A nanobody against ribosome-binding factor A

The target was ribosome-binding factor A from a Planctomycetota bacterium, a member of a protein family that helps the small ribosomal subunit mature. The site combined a largely hydrophobic helical surface with the edge of a neighboring β-sheet.

Target sequence: MGERNNRRPDRKTLQLCKQVQHALTFALPETGSDSLLDAYIDEVQPAPDASRLLVSVRTQGDPLEVMQALHANTSRLRSAVAEAITRRKAPELAFQVL

Starting nanobody sequence: QVQLVESGGGVVQPGRSLRLSCAASGFAVSDVFMGWYRQAPGKQRELVASISAFGGRTNYADSVKGRFTISRDNSKNTMYLQMNSLKPEDTAVYYCAKATVLLSKPGDFYWGQGTQVTVSS

In silico complex, binder last:
């Protein structure tokens, strides 16, 4: 029923995106991965709403290596996000590397 | 089952063009990272071109910028690499790759079996 349309995200959704970006920004260096040390969180945006967010990661290296490093560290990254969000309904996060 | 099948390779003279295809099954090409990699004998596999999930941002190795173009055709579930102005140093086996990374669900990484491109006079 609730199909997404061209509406702008509400303020709570944008705040969630900022919280997630902040949590991931500090969690990436804690992974110990060289590929993630050279990467950074560029943006977190609704895709399409607060139930699923798209995390854009930038690197000067090979995007596939960064994706592999993110995959290997999902447990740590998930914990960091869960700790930063006070609600039980954590959004689903999808990564892209630019 | 995820499959990636490369085609379109061959032997061509320098300065000519080829178009590689990567036919995908088991997932939609529009929703994932996809890339072209190449490996010449005795060398490590290297990135040639990639296209990001969703927004379709493209990246190219410096050695191919201006000559190669990556694209997707969602209706055919196929990724392409248009290779113009081919040089002998472009000789390699070309592989397509797909990747997804999700925080709360398993991601995946897949490679095709490769297609040979040989540029020689």
């Amino acid at each position: 029923m609730g199909e997404r349309n061209n509406r702008r995200p509400d303020r709570k959704t944008l705040q969630l995106c900022k919280q997630v970006q902040h949590a991931l920004t500090f969690a990436l260096p804690e992974t110990g991965s060289d590929s993630l040390l050279d990467a950074y969180i560029d943006e977190v945006q609704p895709a399409p709403d607060a139930s699923r967010l798209l995390v854009s990661v930038r690197t000067q290296g090979d995007p596939l290596e960064v994706m592999q490093a993110l995959h290997a560290n999902t447990s740590r990254l998930r914990s960091a996000v869960a700790e930063a969000i006070t609600r039980r309904k954590a959004p689903e996060l999808a990564f892209q590397v630019l | 089952q995820v499959q990636l099948v490369e085609s379109g390779g061959g032997v061509v003279q320098p300065g000519r063009s080829l178009r590689l295809s990567c036919a995908a099954s088991g997932f939609a090409v529009s929703d994932v990272f996809m890339g072209w990699y190449r490996q010449a004998p005795g060398k490590q596999r290297e990135l040639v071109a990639s296209i990001s999930a969703f927004g379709g941002r493209t990246n190219y190795a410096d050695s191919v910028k201006g000559r190669f173009t990556i694209s997707r055709d969602n209706s055919k579930n196929t990724m392409y690499l248009q290779m113009n102005s081919l040089k002998p140093e472009d000789t390699a086996v070309y592989y397509c790759a797909k990747a997804t990374v999700l925080l709360s669900k398993p991601g995946d990484f897949y490679w095709g079996q490769g297609t040979q491109v040989t540029v020689s006079s």

Residues are numbered sequentially along each chain, without an antibody numbering scheme. The helical part of the site ran from target Pro63 to Arg78, and the strand beside it from Glu92 to Leu98. The binder covered both with its CDR3 loop, flanked by CDR1, CDR2 and framework residues.

All structures and binding outcomes described here were predicted by computer, and none was measured. Each variant carried one mutation of the working design, the best sequence up to that point, and was set aside unless stated otherwise.

1. Binder Leu102, a CDR3 residue resting on target Ala94, was changed to Ile. Against the working design, this variant won on predicted affinity by a wide margin. Ile102 kept the Ala94 contact and also met target Glu92, while binder Val101 lost touch with target Leu70. A β-branched side chain favors an extended backbone, so it may have steadied a segment whose flanking residues hydrogen-bonded to the target strand. The mutation was carried forward.

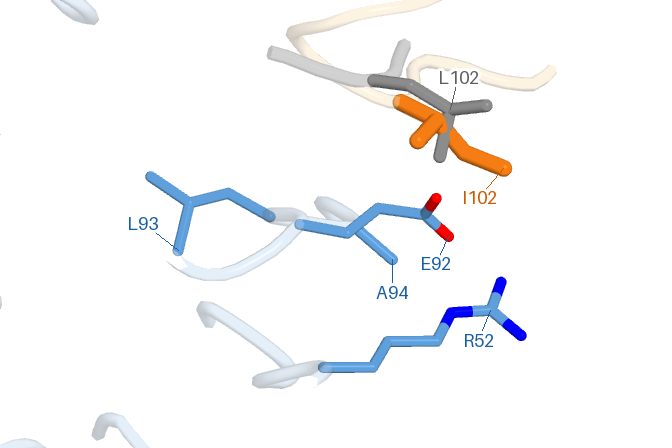
Leu102 to Ile, with the old side chain in gray, the new one in orange, and target Arg52, Glu92, Leu93 and Ala94 in blue. Each close-up shows one of several predicted models, with close polar atoms joined by dashes; the description keeps to bonds found in a majority of the models.

2. Binder Gly107 in CDR3, whose backbone hydrogen-bonded to target His71, was changed to Val. Following this mutation, predicted binding was greatly reduced. Val107 lay against His71 without that bond, and binder Leu103 lost its backbone pairing with target Leu93 and its contact with Arg78. The added bulk probably displaced the loop, and gains elsewhere, including a salt bridge from binder Arg57 to target Asp42, did not compensate.

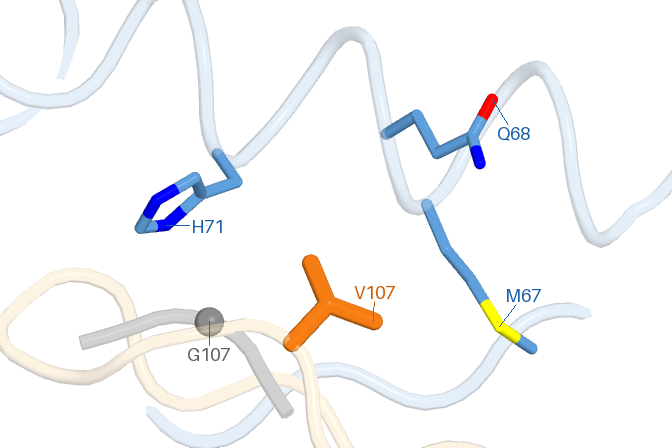
Gly107 to Val, beside target Met67, Gln68 and His71.

3. Binder Leu103 in CDR3, nestled among target Thr74, Leu77, Arg78, Leu93 and Phe95, was changed to His. The mutation yielded what was predicted to be a much looser binder. The variant could not be placed reliably on the target, but a flat, polar ring plausibly suited this mostly hydrophobic pocket poorly.

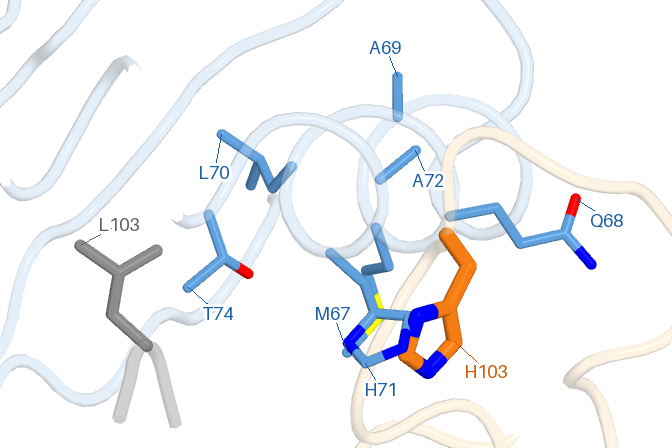
Leu103 to His, overlaid on the earlier pose near target Leu70, His71 and Thr74.

4. Binder Ala53 in CDR2, which only grazed target Gln96, was changed to His. The variant lost heavily to the working design on computed affinity. His53 brushed target Leu54, Phe95 and Gln96 without settling against any of them. These faint contacts did not explain so large a loss.

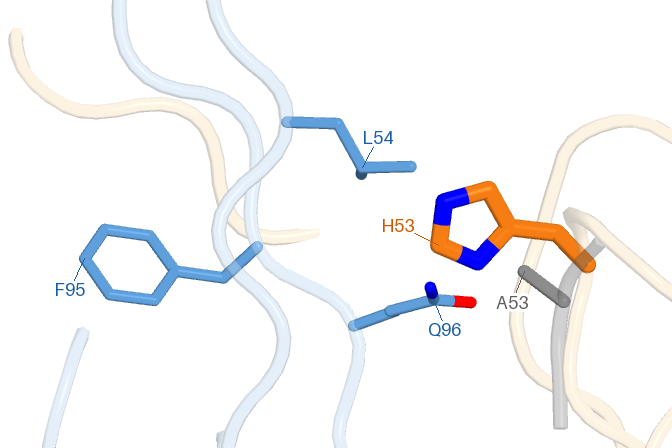
Ala53 to His, near target Leu54, Phe95 and Gln96.

5. Binder Ala99 in CDR3, lying against target Met67, was changed to Val. After the mutation, modelled binding fell sharply. No dependable structure of the complex emerged. Since binder Phe33, Val101 and Phe109 also gathered around Met67, there may have been no room for a branched side chain.

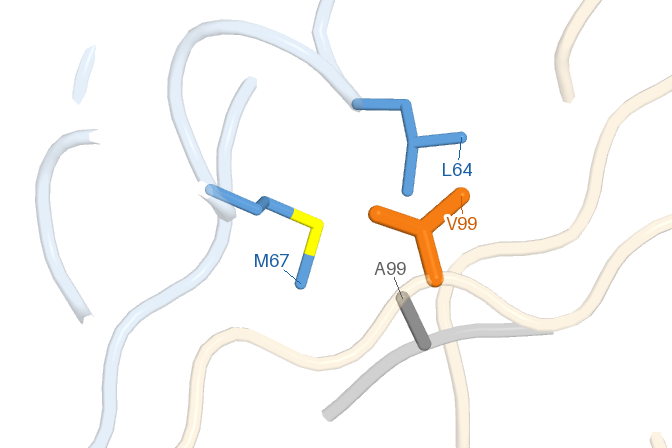
Ala99 to Val, overlaid on the earlier pose with target Leu64 and Met67.

6. Binder Ser104 in CDR3, in marginal contact with target Glu92, was changed to Arg. This gave a binder expected to hold the target far more loosely. Its position on the target was uncertain, leaving the cause unknown. Placing a positive charge near a glutamate was evidently not enough.

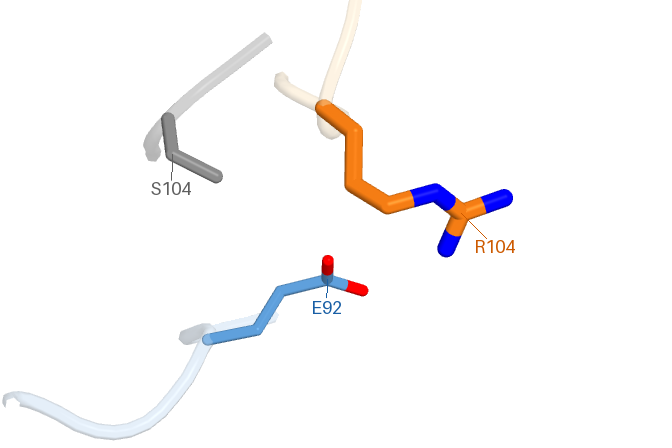
Ser104 to Arg, overlaid on the earlier pose beside target Glu92.

7. Binder Gly107, with its backbone bond to target His71, was changed to Thr. Compared with the working design, the variant fell far behind on predicted affinity. Thr107 touched His71 and hydrogen-bonded to it, and binder Ser104 gained a bond to target Glu92. However, the original backbone bond disappeared, as did the contact of binder Val101 with His71, suggesting that a side chain here altered how the loop sat on the helix.

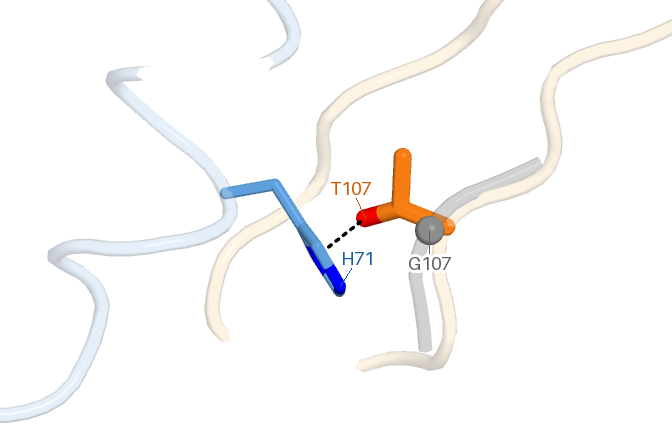
Gly107 to Thr, beside target His71.

8. Binder Ser50 in CDR2, which scarcely reached target Pro63, was changed to Leu. Following the mutation, computed binding was much weaker. No reliable binding geometry was found. Leucine may have been too large for this position, though no contacts were available to support that reading.

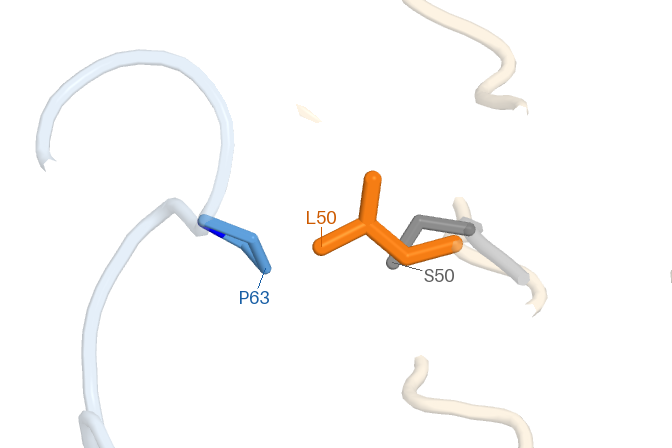
Ser50 to Leu, overlaid on the earlier pose near target Pro63.

9. Binder Val101 in CDR3, which touched target Met67, His71 and Phe95 and paired with the Phe95 backbone, was changed to Ile. The mutation produced a far looser binder in the prediction. Ile101 retained all these interactions, and binder Leu47 gained contact with target Pro63, so the contacts did not account for the result.

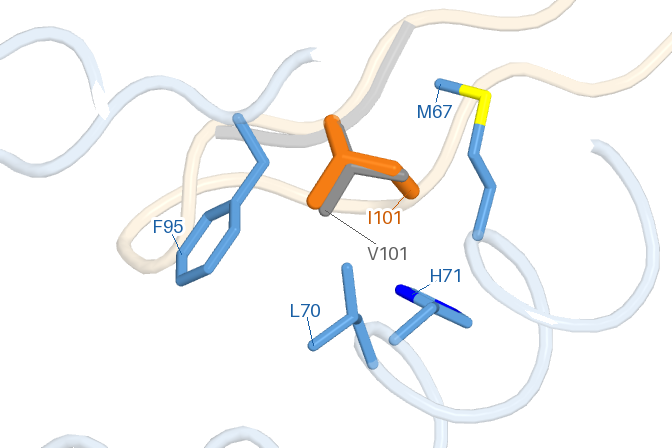
Val101 to Ile, among target Met67, Leu70, His71 and Phe95.

10. Binder Phe54 in CDR2, which lay across target Leu54 and Gln96, was changed to Arg. Against the working design, the variant lost by a wide margin on modelled affinity. Its placement was unresolved. Exchanging an aromatic ring for a flexible, charged chain probably removed useful hydrophobic cover from the sheet.

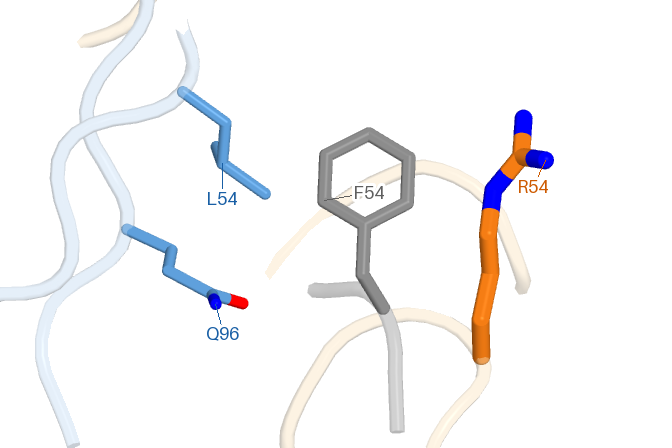
Phe54 to Arg, overlaid on the earlier pose with target Leu54 and Gln96.

11. Binder Gly107, the backbone partner of target His71, was changed to Ser. With this mutation, predicted binding was strongly reduced. Ser107 touched His71 and replaced the backbone bond with a side-chain one, while binder Leu103 lost contact with target Arg78. Even a small side chain seemed to disturb the loop.

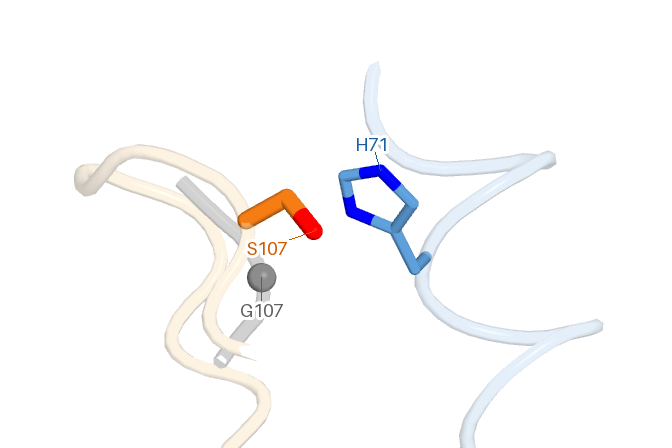
Gly107 to Ser, beside target His71.

12. Binder Leu103, seated between the target's helical Leu77 and strand residues Leu93 and Phe95, was changed to Glu. The resulting nanobody was predicted to bind far more loosely. No trustworthy complex was obtained. Burying a carboxylate is costly, even near target Arg78, and together with the His variant this suggested a need for a nonpolar side chain.

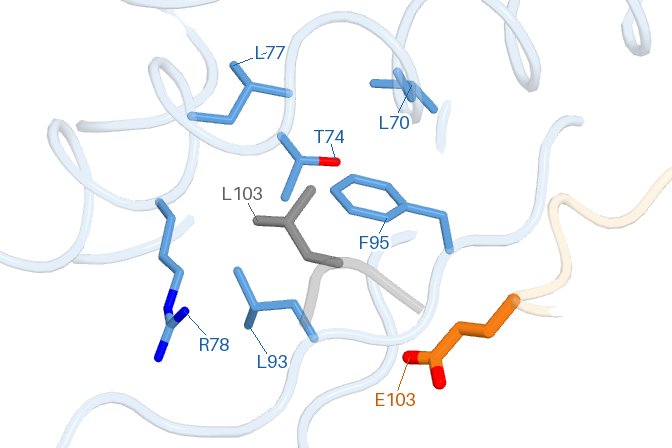
Leu103 to Glu, overlaid on the earlier pose among target Leu77, Arg78, Leu93 and Phe95.

13. Binder Arg57 in CDR2, which leaned on target Leu98 close to the like charge of target Arg58, was changed to Trp. The variant trailed the working design badly on computed affinity. It could not be positioned with confidence. Any benefit of removing the charge may have been outweighed by the bulk of the indole ring.

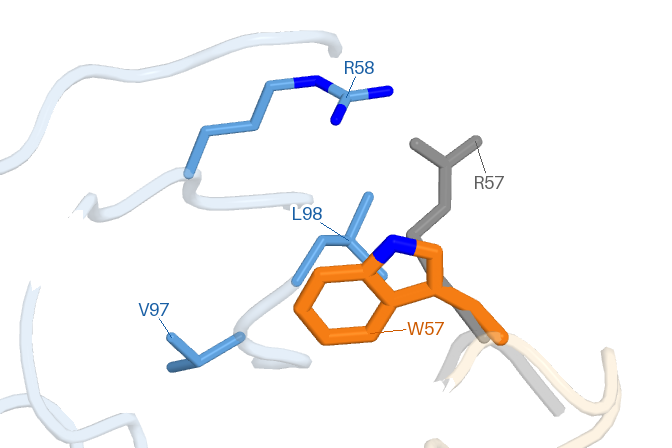
Arg57 to Trp, overlaid on the earlier pose with target Arg58, Val97 and Leu98.

14. Binder Pro106 in CDR3, only skimming target His71, was changed to Leu. Following the mutation, modelled binding dropped steeply. The bound arrangement was uncertain. Because proline had made so little contact, its value probably lay in restraining the shape of the loop.

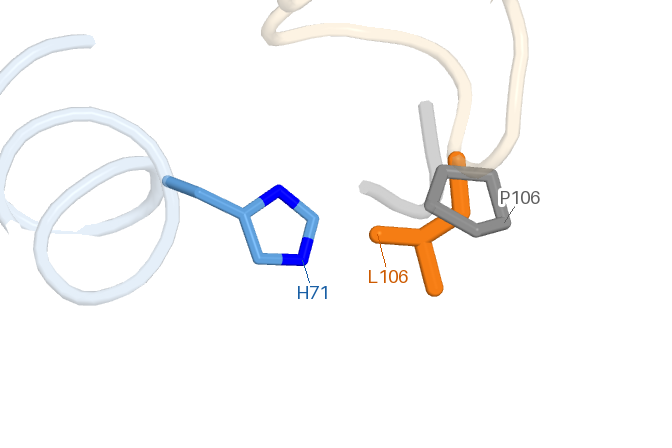
Pro106 to Leu, near target His71.

15. Binder Arg57, still against target Leu98 and near target Arg58, was changed to Ile. This mutation yielded a predicted tighter binder. Ile57 kept the Leu98 contact without bringing positive charges together. Since Trp had also removed the charge, the gain likely depended on relieving repulsion with a compact side chain that fitted against leucine. Ile57 joined Ile102 in the working design.

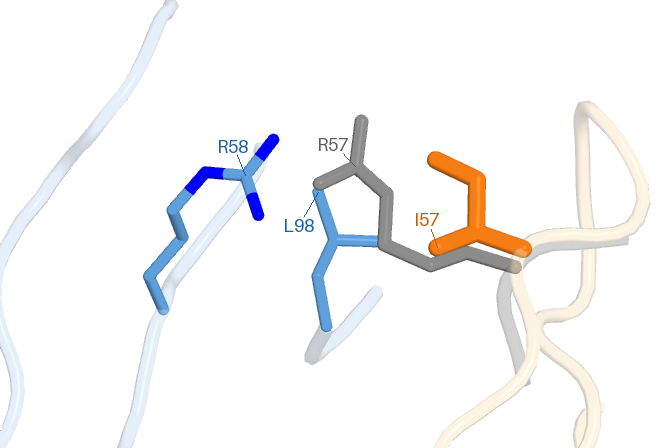
Arg57 to Ile, beside target Arg58 and Leu98.

16. Binder Gly107, still bonded through its backbone to target His71, was changed to Pro. Against the updated working design, the variant lost on predicted affinity. Pro107 rested on His71 with no hydrogen bond, and binder Ala99 parted from target Met67. As with the other replacements here, loss of the backbone bond and a shift of the loop were plausible causes.

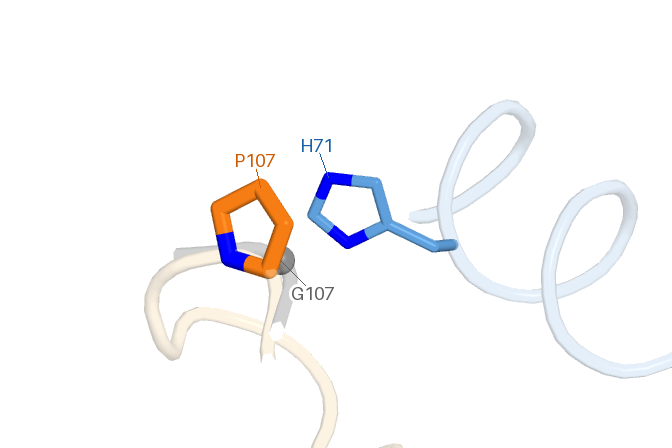
Gly107 to Pro, beside target His71.

17. Binder Gly107, hydrogen-bonded to target His71, was again changed to Ser, now in the presence of Ile57. After this mutation, computed binding was greatly reduced. Ser107 once more traded the backbone bond for side-chain interactions with His71. Binder Val101 lost its His71 contact, and binder Lys105 came to lie against target Glu92. The preference for glycine thus appeared to hold with either residue at position 57.

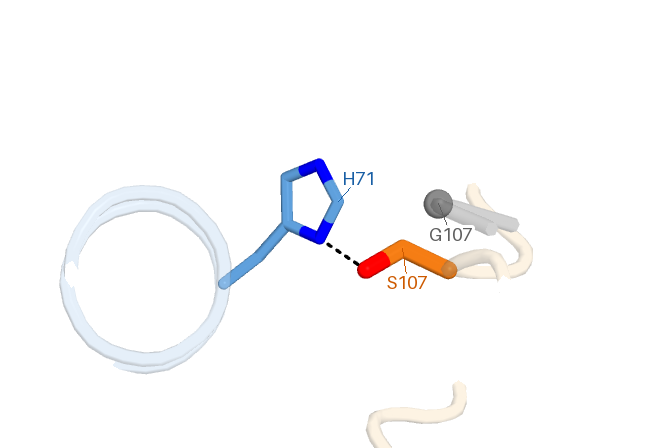
Gly107 to Ser, shown with target His71.

18. Binder Val101, set against target Met67, His71 and Phe95, was changed to Met. The mutation gave a binder expected to be much looser. Met101 kept His71, Phe95 and the backbone pairing, but exchanged target Met67 for Leu70. Taken with the Ile variant, this suggested a space closely matched to valine.

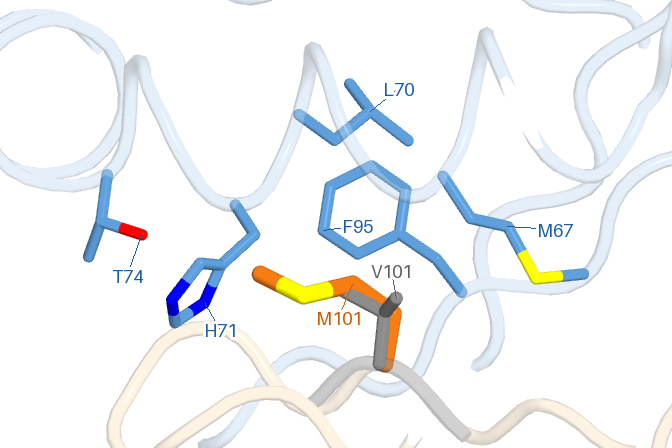
Val101 to Met, among target Met67, Leu70, His71, Thr74 and Phe95.

The best design combined Leu102 to Ile with Arg57 to Ile. It was predicted to bind far better than the starting nanobody, and its interface was modelled with confidence.

Final sequence: QVQLVESGGGVVQPGRSLRLSCAASGFAVSDVFMGWYRQAPGKQRELVASISAFGGITNYADSVKGRFTISRDNSKNTMYLQMNSLKPEDTAVYYCAKATVILSKPGDFYWGQGTQVTVSS

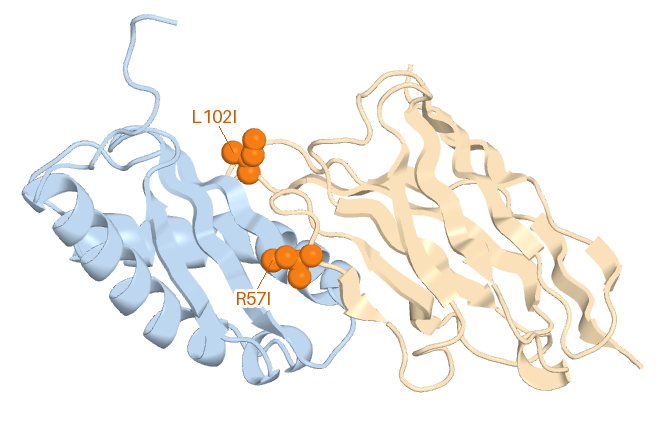
The final complex, with the target in pale blue, the binder in pale orange, and the changed side chains Ile57 and Ile102 as orange spheres.

The predictions favored a binder whose CDR3 paired with the target strand while laying nonpolar side chains against the helices. Binder Val101 and Leu103 bonded to the backbones of target Phe95 and Leu93, with β-branched Ile102 between them. Binder Ala99 stayed small beside target Met67, Pro106 probably shaped the loop, and Gly107 offered its backbone to target His71. In CDR2, the preferred residues were aromatic Phe54 over target Leu54 and Gln96, and compact, uncharged Ile57 on target Leu98. Binder Phe33, Tyr37, Phe109 and Trp111 surrounded target Leu64, although no variant tested them.

The predictions argued against larger side chains at binder positions 50, 53, 99 and 101, polar or charged ones at 103, and any of the tested substitutes for glycine at 107. They also disfavored Arg at 54 or 104, Leu at 106, and either a positive charge or a bulky ring at 57. On this surface, close fit and preserved backbone hydrogen bonds appeared to count for more than additional contacts.